Designing a binder for an Acinetobacter SPOR domain

A lysine sits midway along an exposed strand of our target, offering both its backbone and its long side chain to a partner. The target is a SPOR domain-containing protein from Acinetobacter haemolyticus, and the binder is a 73-residue miniprotein. All structures and binding effects here are computed, not measured.

Target sequence: MVIVEAPSEASAPVSNDPAAAVAAEENPPQPHQASFILQVRSYPDPDSADARRAEIILNGLSADVVKSVENGKIWYRVVSGPYDSQDAAVAAQQTLQHSGIDSIVVKR

Starting binder: SAEAMIAAAKAMLKEFEKAEKKRKYLVYIEDVDTEFSVELPEDFETGNYLFNYKDEDGDPQALSNKIYPESNN

Folding the sequences together gives this model.
């Protein structure tokens, strides 16, 4: 279980005591605490990013284009995910690598 | 932390704040449900953005946010 309450010590001021935890929310694992994405690469134009997105989708993976900023310029970055675990992201990364598409796993 | 994410977003947008013709936009950070105003060039593209930053451990992180024009009405 990667959901550790350790951070809550840092937020101690707000003891979440009450409903505490109402107790139950945790038992069904709530895997949305952390997610991972694959960042492929940024392109200077949206059409190039969309073409790469389409290639990733042809590999059976989800993909999207988002904007990013680099040196005062807007770029179009291709991403895949989100994935619920690092292992899932790495498996997808390997799938893309076999098709010649480089990517990095980034926590989101 | 929300404060770290807000600071990272502002740092990424800093170079655009030097533009001479600017207008106000809102930056919404989904992970912490927080929104703040920023001045960016009049032709700044709106929509979904992903900023990369390093957390306190030095690990790369992706920050999802949305930037759209601030309503003046």
């Amino acid at each position: 279980m990667v959901i550790v309450e350790a951070p809550s010590e840092a937020s101690a001021p707000v003891s979440n005591d009450p409903a505490a935890a109402v107790a139950a929310e945790e038992n069904p694992p709530q895997p949305h605490q952390a997610s991972f994405i694959l960042q492929v690469r940024s392109y200077p134009d949206p059409d190039s990013a969309d073409a790469r997105r389409a290639e990733i989708i042809l590999n059976g993976l989800s993909a999207d284009v988002v904007k990013s900023v680099e040196n005062g310029k807007i770029w179009y970055r291709v991403v895949s995910g989100p994935y619920d675990s690092q292992d899932a992201a790495v498996a997808a990364q390997q799938t893309l690598q076999h098709s010649g598409i480089d990517s990095i796993v980034v926590k989101r | 932390s929300a404060e770290a994410m807000i600071a990272a977003a502002k740092a990424m947008l800093k170079e655009f704040e030097k533009a001479e013709k600017k207008r106000k936009y809102l930056v919404y950070i989904e992970d912490v449900d927080t929104e703040f105003s920023v001045e960016l060039p009049e032709d700044f593209e709106t929509g979904n953005y992903l900023f990369n930053y390093k957390d306190e451990d030095g690990d790369p992180q992706a920050l999802s946010n949305k930037i759209y024009p601030e309503s003046n009405n």

That lysine is the target's K67, and the binder's third strand pairs with its backbone. The binder's first helix lies over target V69 and G72, while its fourth strand meets target K107 and R108. Each design edits the incumbent, the best binder so far, and every edit names a binder position.

1. What do D31E and N65A do together? Loop residue D31 only grazes target R108, and N65, in the fourth strand, has no lasting target contact. Result: a predicted gain, and both edits carry forward. E31 forms a salt bridge with R108, while A65 stays uninvolved. Glutamate's extra reach is a plausible cause, though neither edit is tested alone.

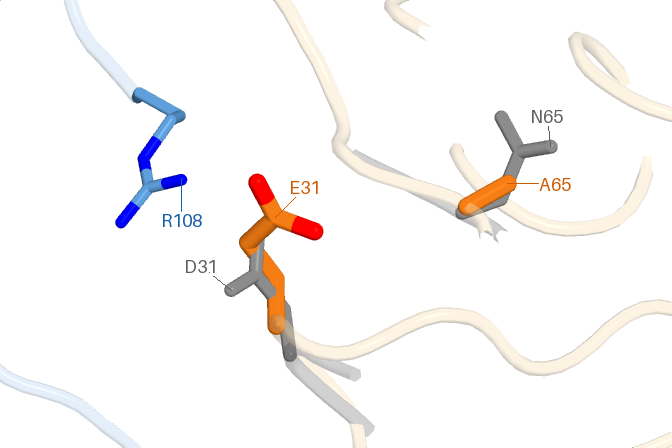
D31E and N65A with target R108, showing old side chains in gray, new ones in orange and the target in blue. Throughout, dashed lines are the polar contacts of just the one model drawn; the text goes by what most predictions agree on, which may be fewer bonds.

2. How do L50E and A62L fare? Binder L50 rests against target I37, Q39 and V66 and pairs with K67's backbone; A62 makes a backbone hydrogen bond with target K107. Result: predicted binding is much weaker. E50 gains a salt bridge to target R77 but leaves I37 and Q39, and L62 loses the K107 bond. Either edit could be responsible.

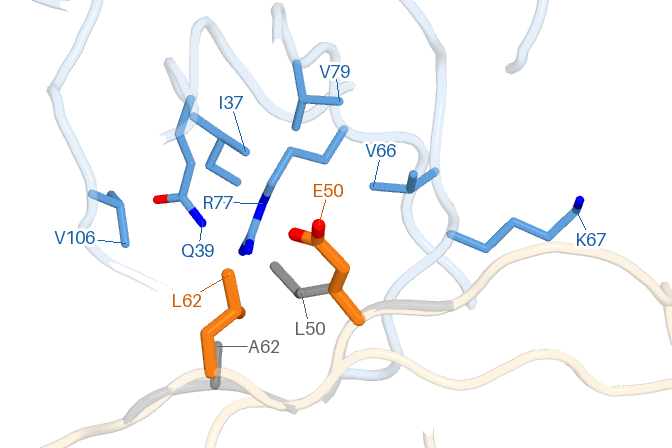
L50E and A62L near target I37, Q39, V66 and R77, with the old binder laid onto the new pose.

3. What about F16A with N52S? In the helix, F16 covers target V69 and G72; in the third strand, N52 hydrogen-bonds to target Q39. Result: the design ranks worse. S52 keeps that bond, but A16 hardly reaches G72 and leaves V69, so lost hydrophobic contact is the likelier explanation.

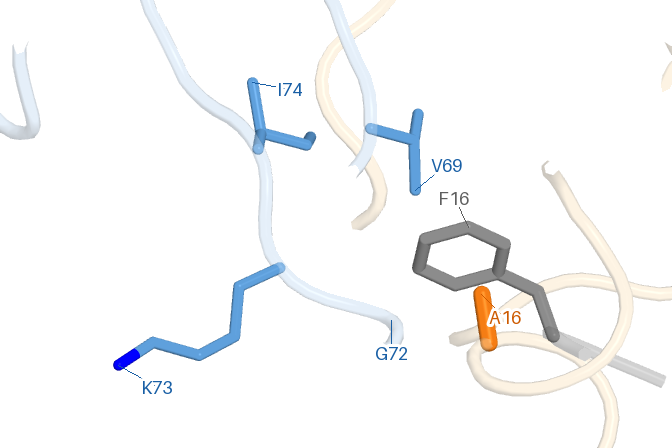
F16A beside target V69, G72, K73 and I74.

4. What follows from F44W and N48Y? Loop residue F44 leans on target I74, and N48 pairs with K67's backbone. Result: the pair is predicted to diminish binding. W44 touches both I74 and V69, and Y48 keeps the pairing, so the contacts do not explain the loss.

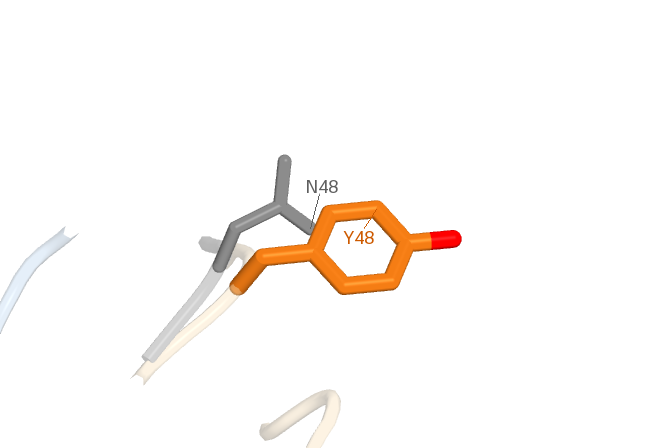
N48Y, with no target residue close enough to be drawn.

5. What does A62K do alone? The alanine holds target K107 through its backbone. Result: a large predicted loss. The binder has no reliably modelled position on the target. A long, positive side chain may fit poorly so close to K107 and R108.

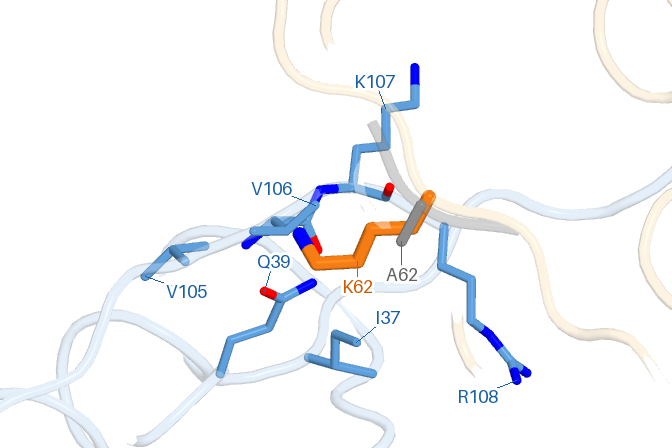
A62K near target I37, Q39, V106, K107 and R108, with the variant laid onto the earlier design's pose.

6. How does M12E combine with N52W? Helix residue M12 just brushes target V69, and N52 bonds to Q39. Result: predicted binding is about the same, and the incumbent stays. E12 remains peripheral. W52 lies against target Q39 and V106, but binder Y49 and F51 slip off V69, perhaps offsetting the new contact.

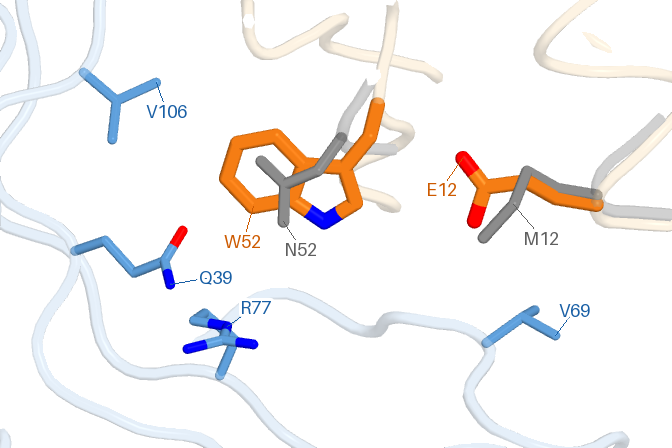
N52W and M12E with target Q39, V69, R77 and V106.

7. What happens with Y49R and N52D? In the third strand, Y49 lies across target K67, V69 and I74, while N52 bonds to Q39. Result: this is expected to be a far weaker binder. No dependable complex emerges, and this design alone cannot separate the two edits.

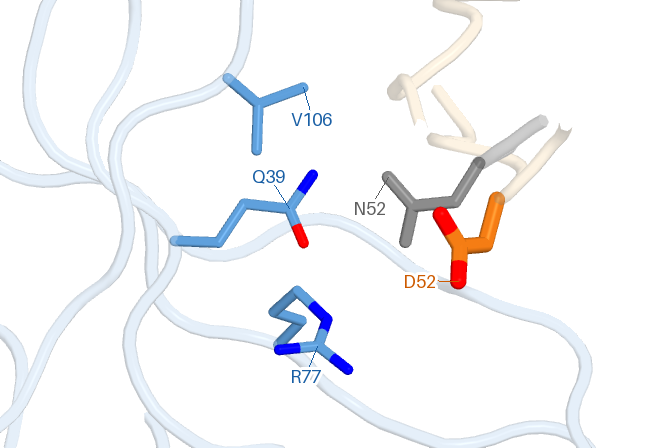
N52D near target Q39, R77 and V106, with the variant laid onto the earlier design's pose.

8. What is the effect of E15D? Helix residue E15 touches target G72 and hydrogen-bonds to its backbone. Result: the design ranks about level and is not adopted. The shorter D15 keeps the touch without the bond, suggesting that this bond contributes little.

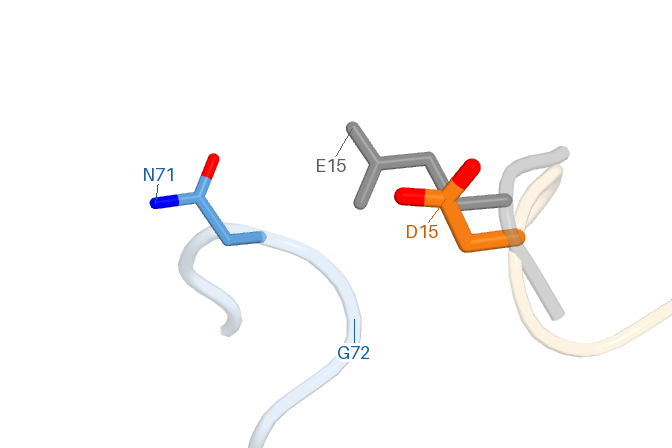
E15D beside target N71 and G72.

9. Where do E45V and A62W lead? Loop residue E45 contacts target K67 and I74 and hydrogen-bonds to Y76; A62 pairs with K107. Result: predicted binding is much weaker. V45 keeps the packing but cannot make the Y76 bond, and W62 meets target V106 while losing K107. Given A62K, position 62 is the stronger suspect.

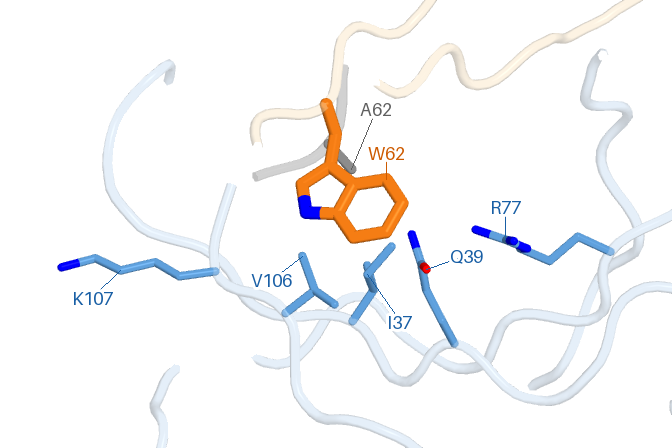
A62W among target I37, Q39, R77, V106 and K107.

10. What does M12Q change? The methionine has only a glancing contact with target V69. Result: the edit is predicted to boost binding and joins the incumbent. Q12 is just as marginal to the interface, so the contacts offer no explanation.

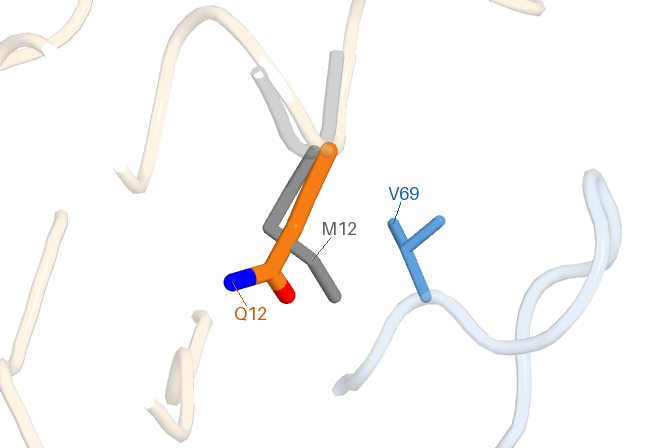
M12Q near target V69.

11. How does S64E fare? In the fourth strand, S64 hydrogen-bonds to target R108. Result: a predicted loss. E64 forms a salt bridge with R108, but binder E31 loses its own. The two acids appear to compete for one arginine.

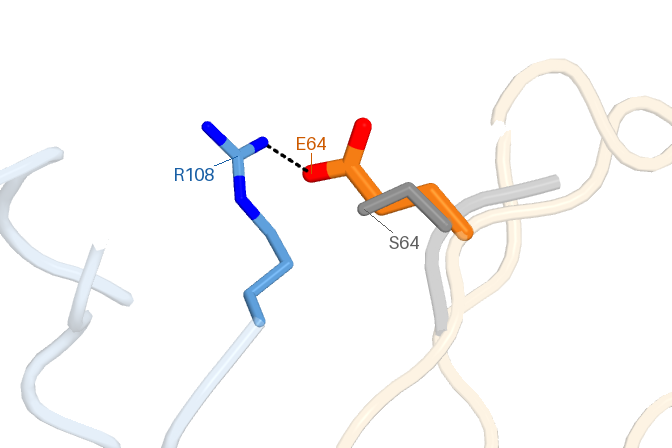
S64E beside target R108.

12. What does N52D do by itself? The asparagine's partner is target Q39. Result: predicted binding is stronger, and this becomes the incumbent. D52 trades that hydrogen bond for a salt bridge with target R77. Aspartate has nearly the same shape as asparagine, so the added charge probably helps, and suspicion in design 7 shifts to Y49R.

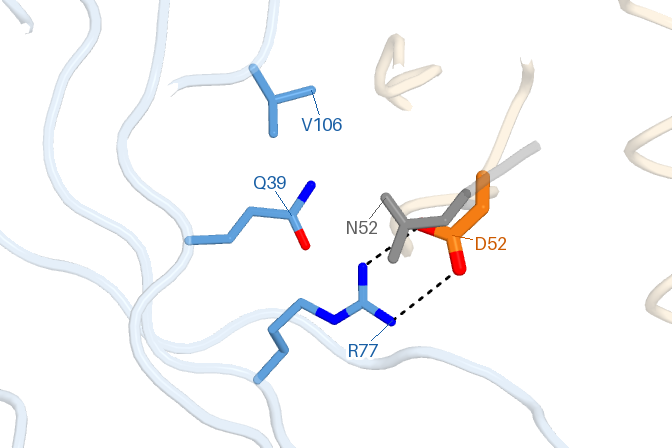
N52D with target Q39, R77 and V106.

13. What about A62F? The small alanine sits where the binder's backbone pairs with target K107. Result: the design ranks far worse. F62 reaches target I37, Q39, R77 and V106, yet the backbone bond disappears and binder Q61 loses K107 too. The ring seems to wedge the strands apart.

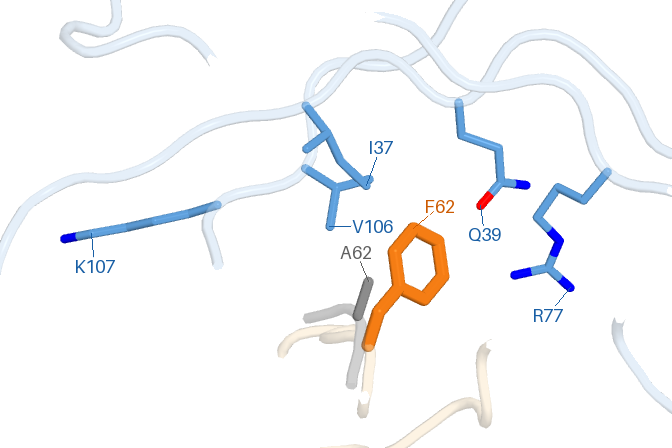
A62F among target I37, Q39, R77, V106 and K107.

14. How does the polar edit A62Q compare? It replaces the same K107-paired alanine. Result: a large predicted loss. Q62 hydrogen-bonds to target Q39 and touches V106, but the K107 pairing is gone. This points to size, more than polarity, as the problem.

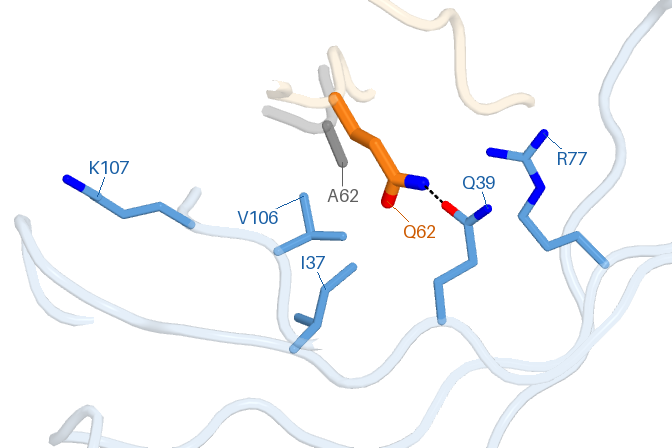
A62Q among target I37, Q39, R77, V106 and K107.

15. What do F16V and Q61Y bring? F16 now spans target V69, G72, K73 and I74, and Q61, in the fourth strand, rests on K107. Result: the pair is predicted to diminish binding sharply. Y61 still touches K107, but V16 reaches only G72, and binder L13 and F51 leave V69. As in design 3, losing the ring may loosen this patch, though neither design isolates it.

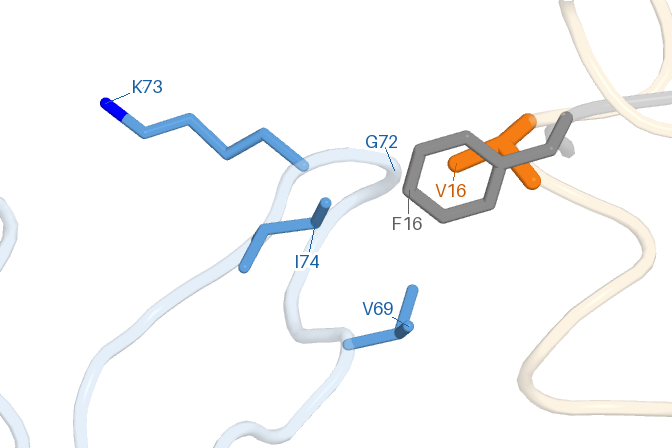
F16V beside target V69, G72, K73 and I74.

16. What comes of L50H with F51M? L50 touches target V66 and pairs with K67, while F51 sits on V69. Result: this is expected to be a much weaker binder. H50 keeps those contacts and adds target V79, but M51 has no stable partner. Uncovering V69 may be costly, as may placing polar histidine among valines.

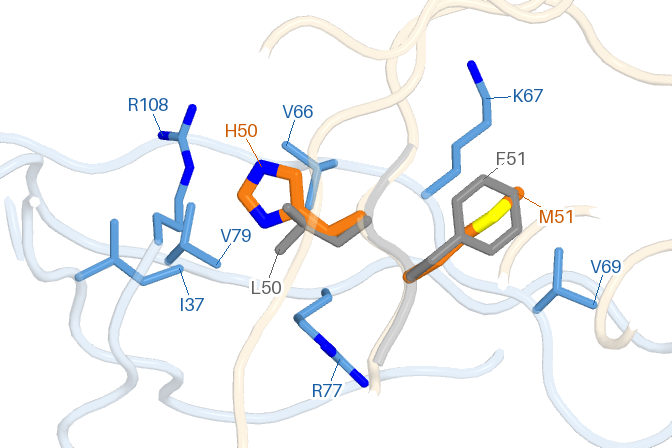
L50H and F51M near target V66, K67, V69 and V79.

17. What does a flexible side chain do in A62M? The alanine's contact is still its backbone bond to target K107. Result: predicted binding is far weaker. M62 touches V106 and gives up that bond, so even an unbranched chain appears too large.

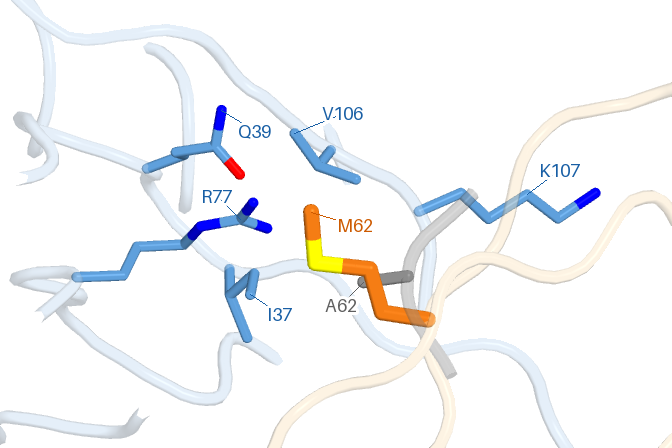
A62M among target I37, Q39, R77, V106 and K107.

18. What is the effect of Y49R alone? The tyrosine now lies along target K67, S68 and V69. Result: a large predicted loss. R49 still touches K67 and V69 but brings positive charge close to the lysine, and binder E45 loses K67 and Y76. Repulsion and the missing ring are likely causes, and could also account for design 7.

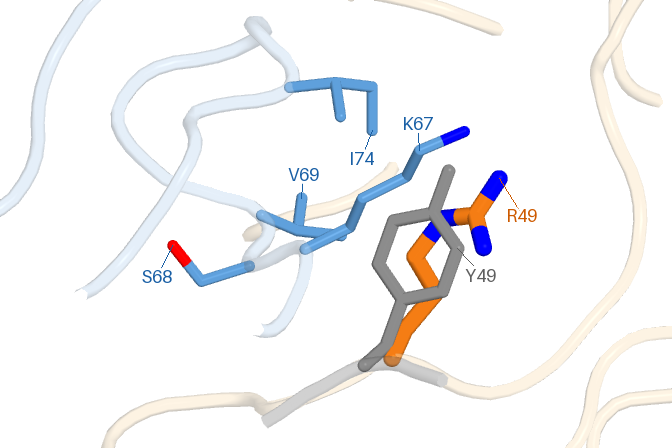
Y49R beside target K67, S68, V69 and I74.

19. How do E45N and S64D combine? E45 contacts target K67 and hydrogen-bonds to Y76, and S64 bonds to R108. Result: predicted binding is essentially unchanged, and the incumbent stays. N45 touches only target I74. D64 forms a salt bridge with R108 as binder E30 and E31 lose theirs, which again looks like an exchange of partners.

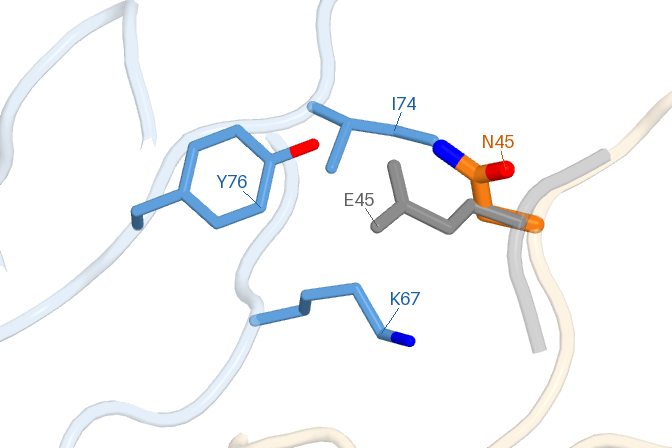
E45N near target K67, I74 and Y76.

The best overall is design 12, carrying M12Q, D31E, N52D and N65A. It ranks far better than the start, and its interface is modelled with confidence.

Final binder: SAEAMIAAAKAQLKEFEKAEKKRKYLVYIEEVDTEFSVELPEDFETGNYLFDYKDEDGDPQALSAKIYPESNN

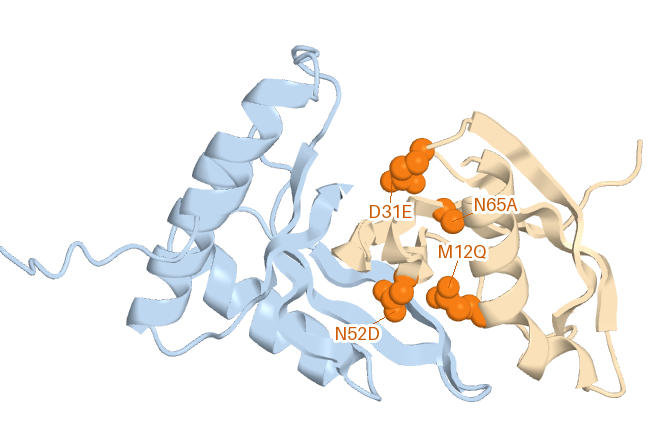
The final complex, with the target pale blue, the binder pale orange and side chains that differ from the start as orange spheres.

What does this target want? The predictions favor backbone pairing in two places: binder N48 and L50 with target K67, and binder A62 with target K107. Position 62 needs to stay small, since every larger residue tried there comes with a large predicted loss, whatever new contacts it makes.

Around target V66, V69 and I74, they favor keeping the binder's hydrophobic and aromatic side chains: F16, F44, Y49, L50 and F51. Apart from Y49, that evidence comes from paired edits. The binder's E15 and E45 look more tolerant, and glutamine is preferred to methionine at 12 for reasons the contacts leave open.

The target's arginines appear to want acidic partners, with binder D52 for R77 and binder E30 and E31 for R108. Avoid positive charge at 49, next to target K67, and expect no benefit from another acid at 64, where serine already serves R108.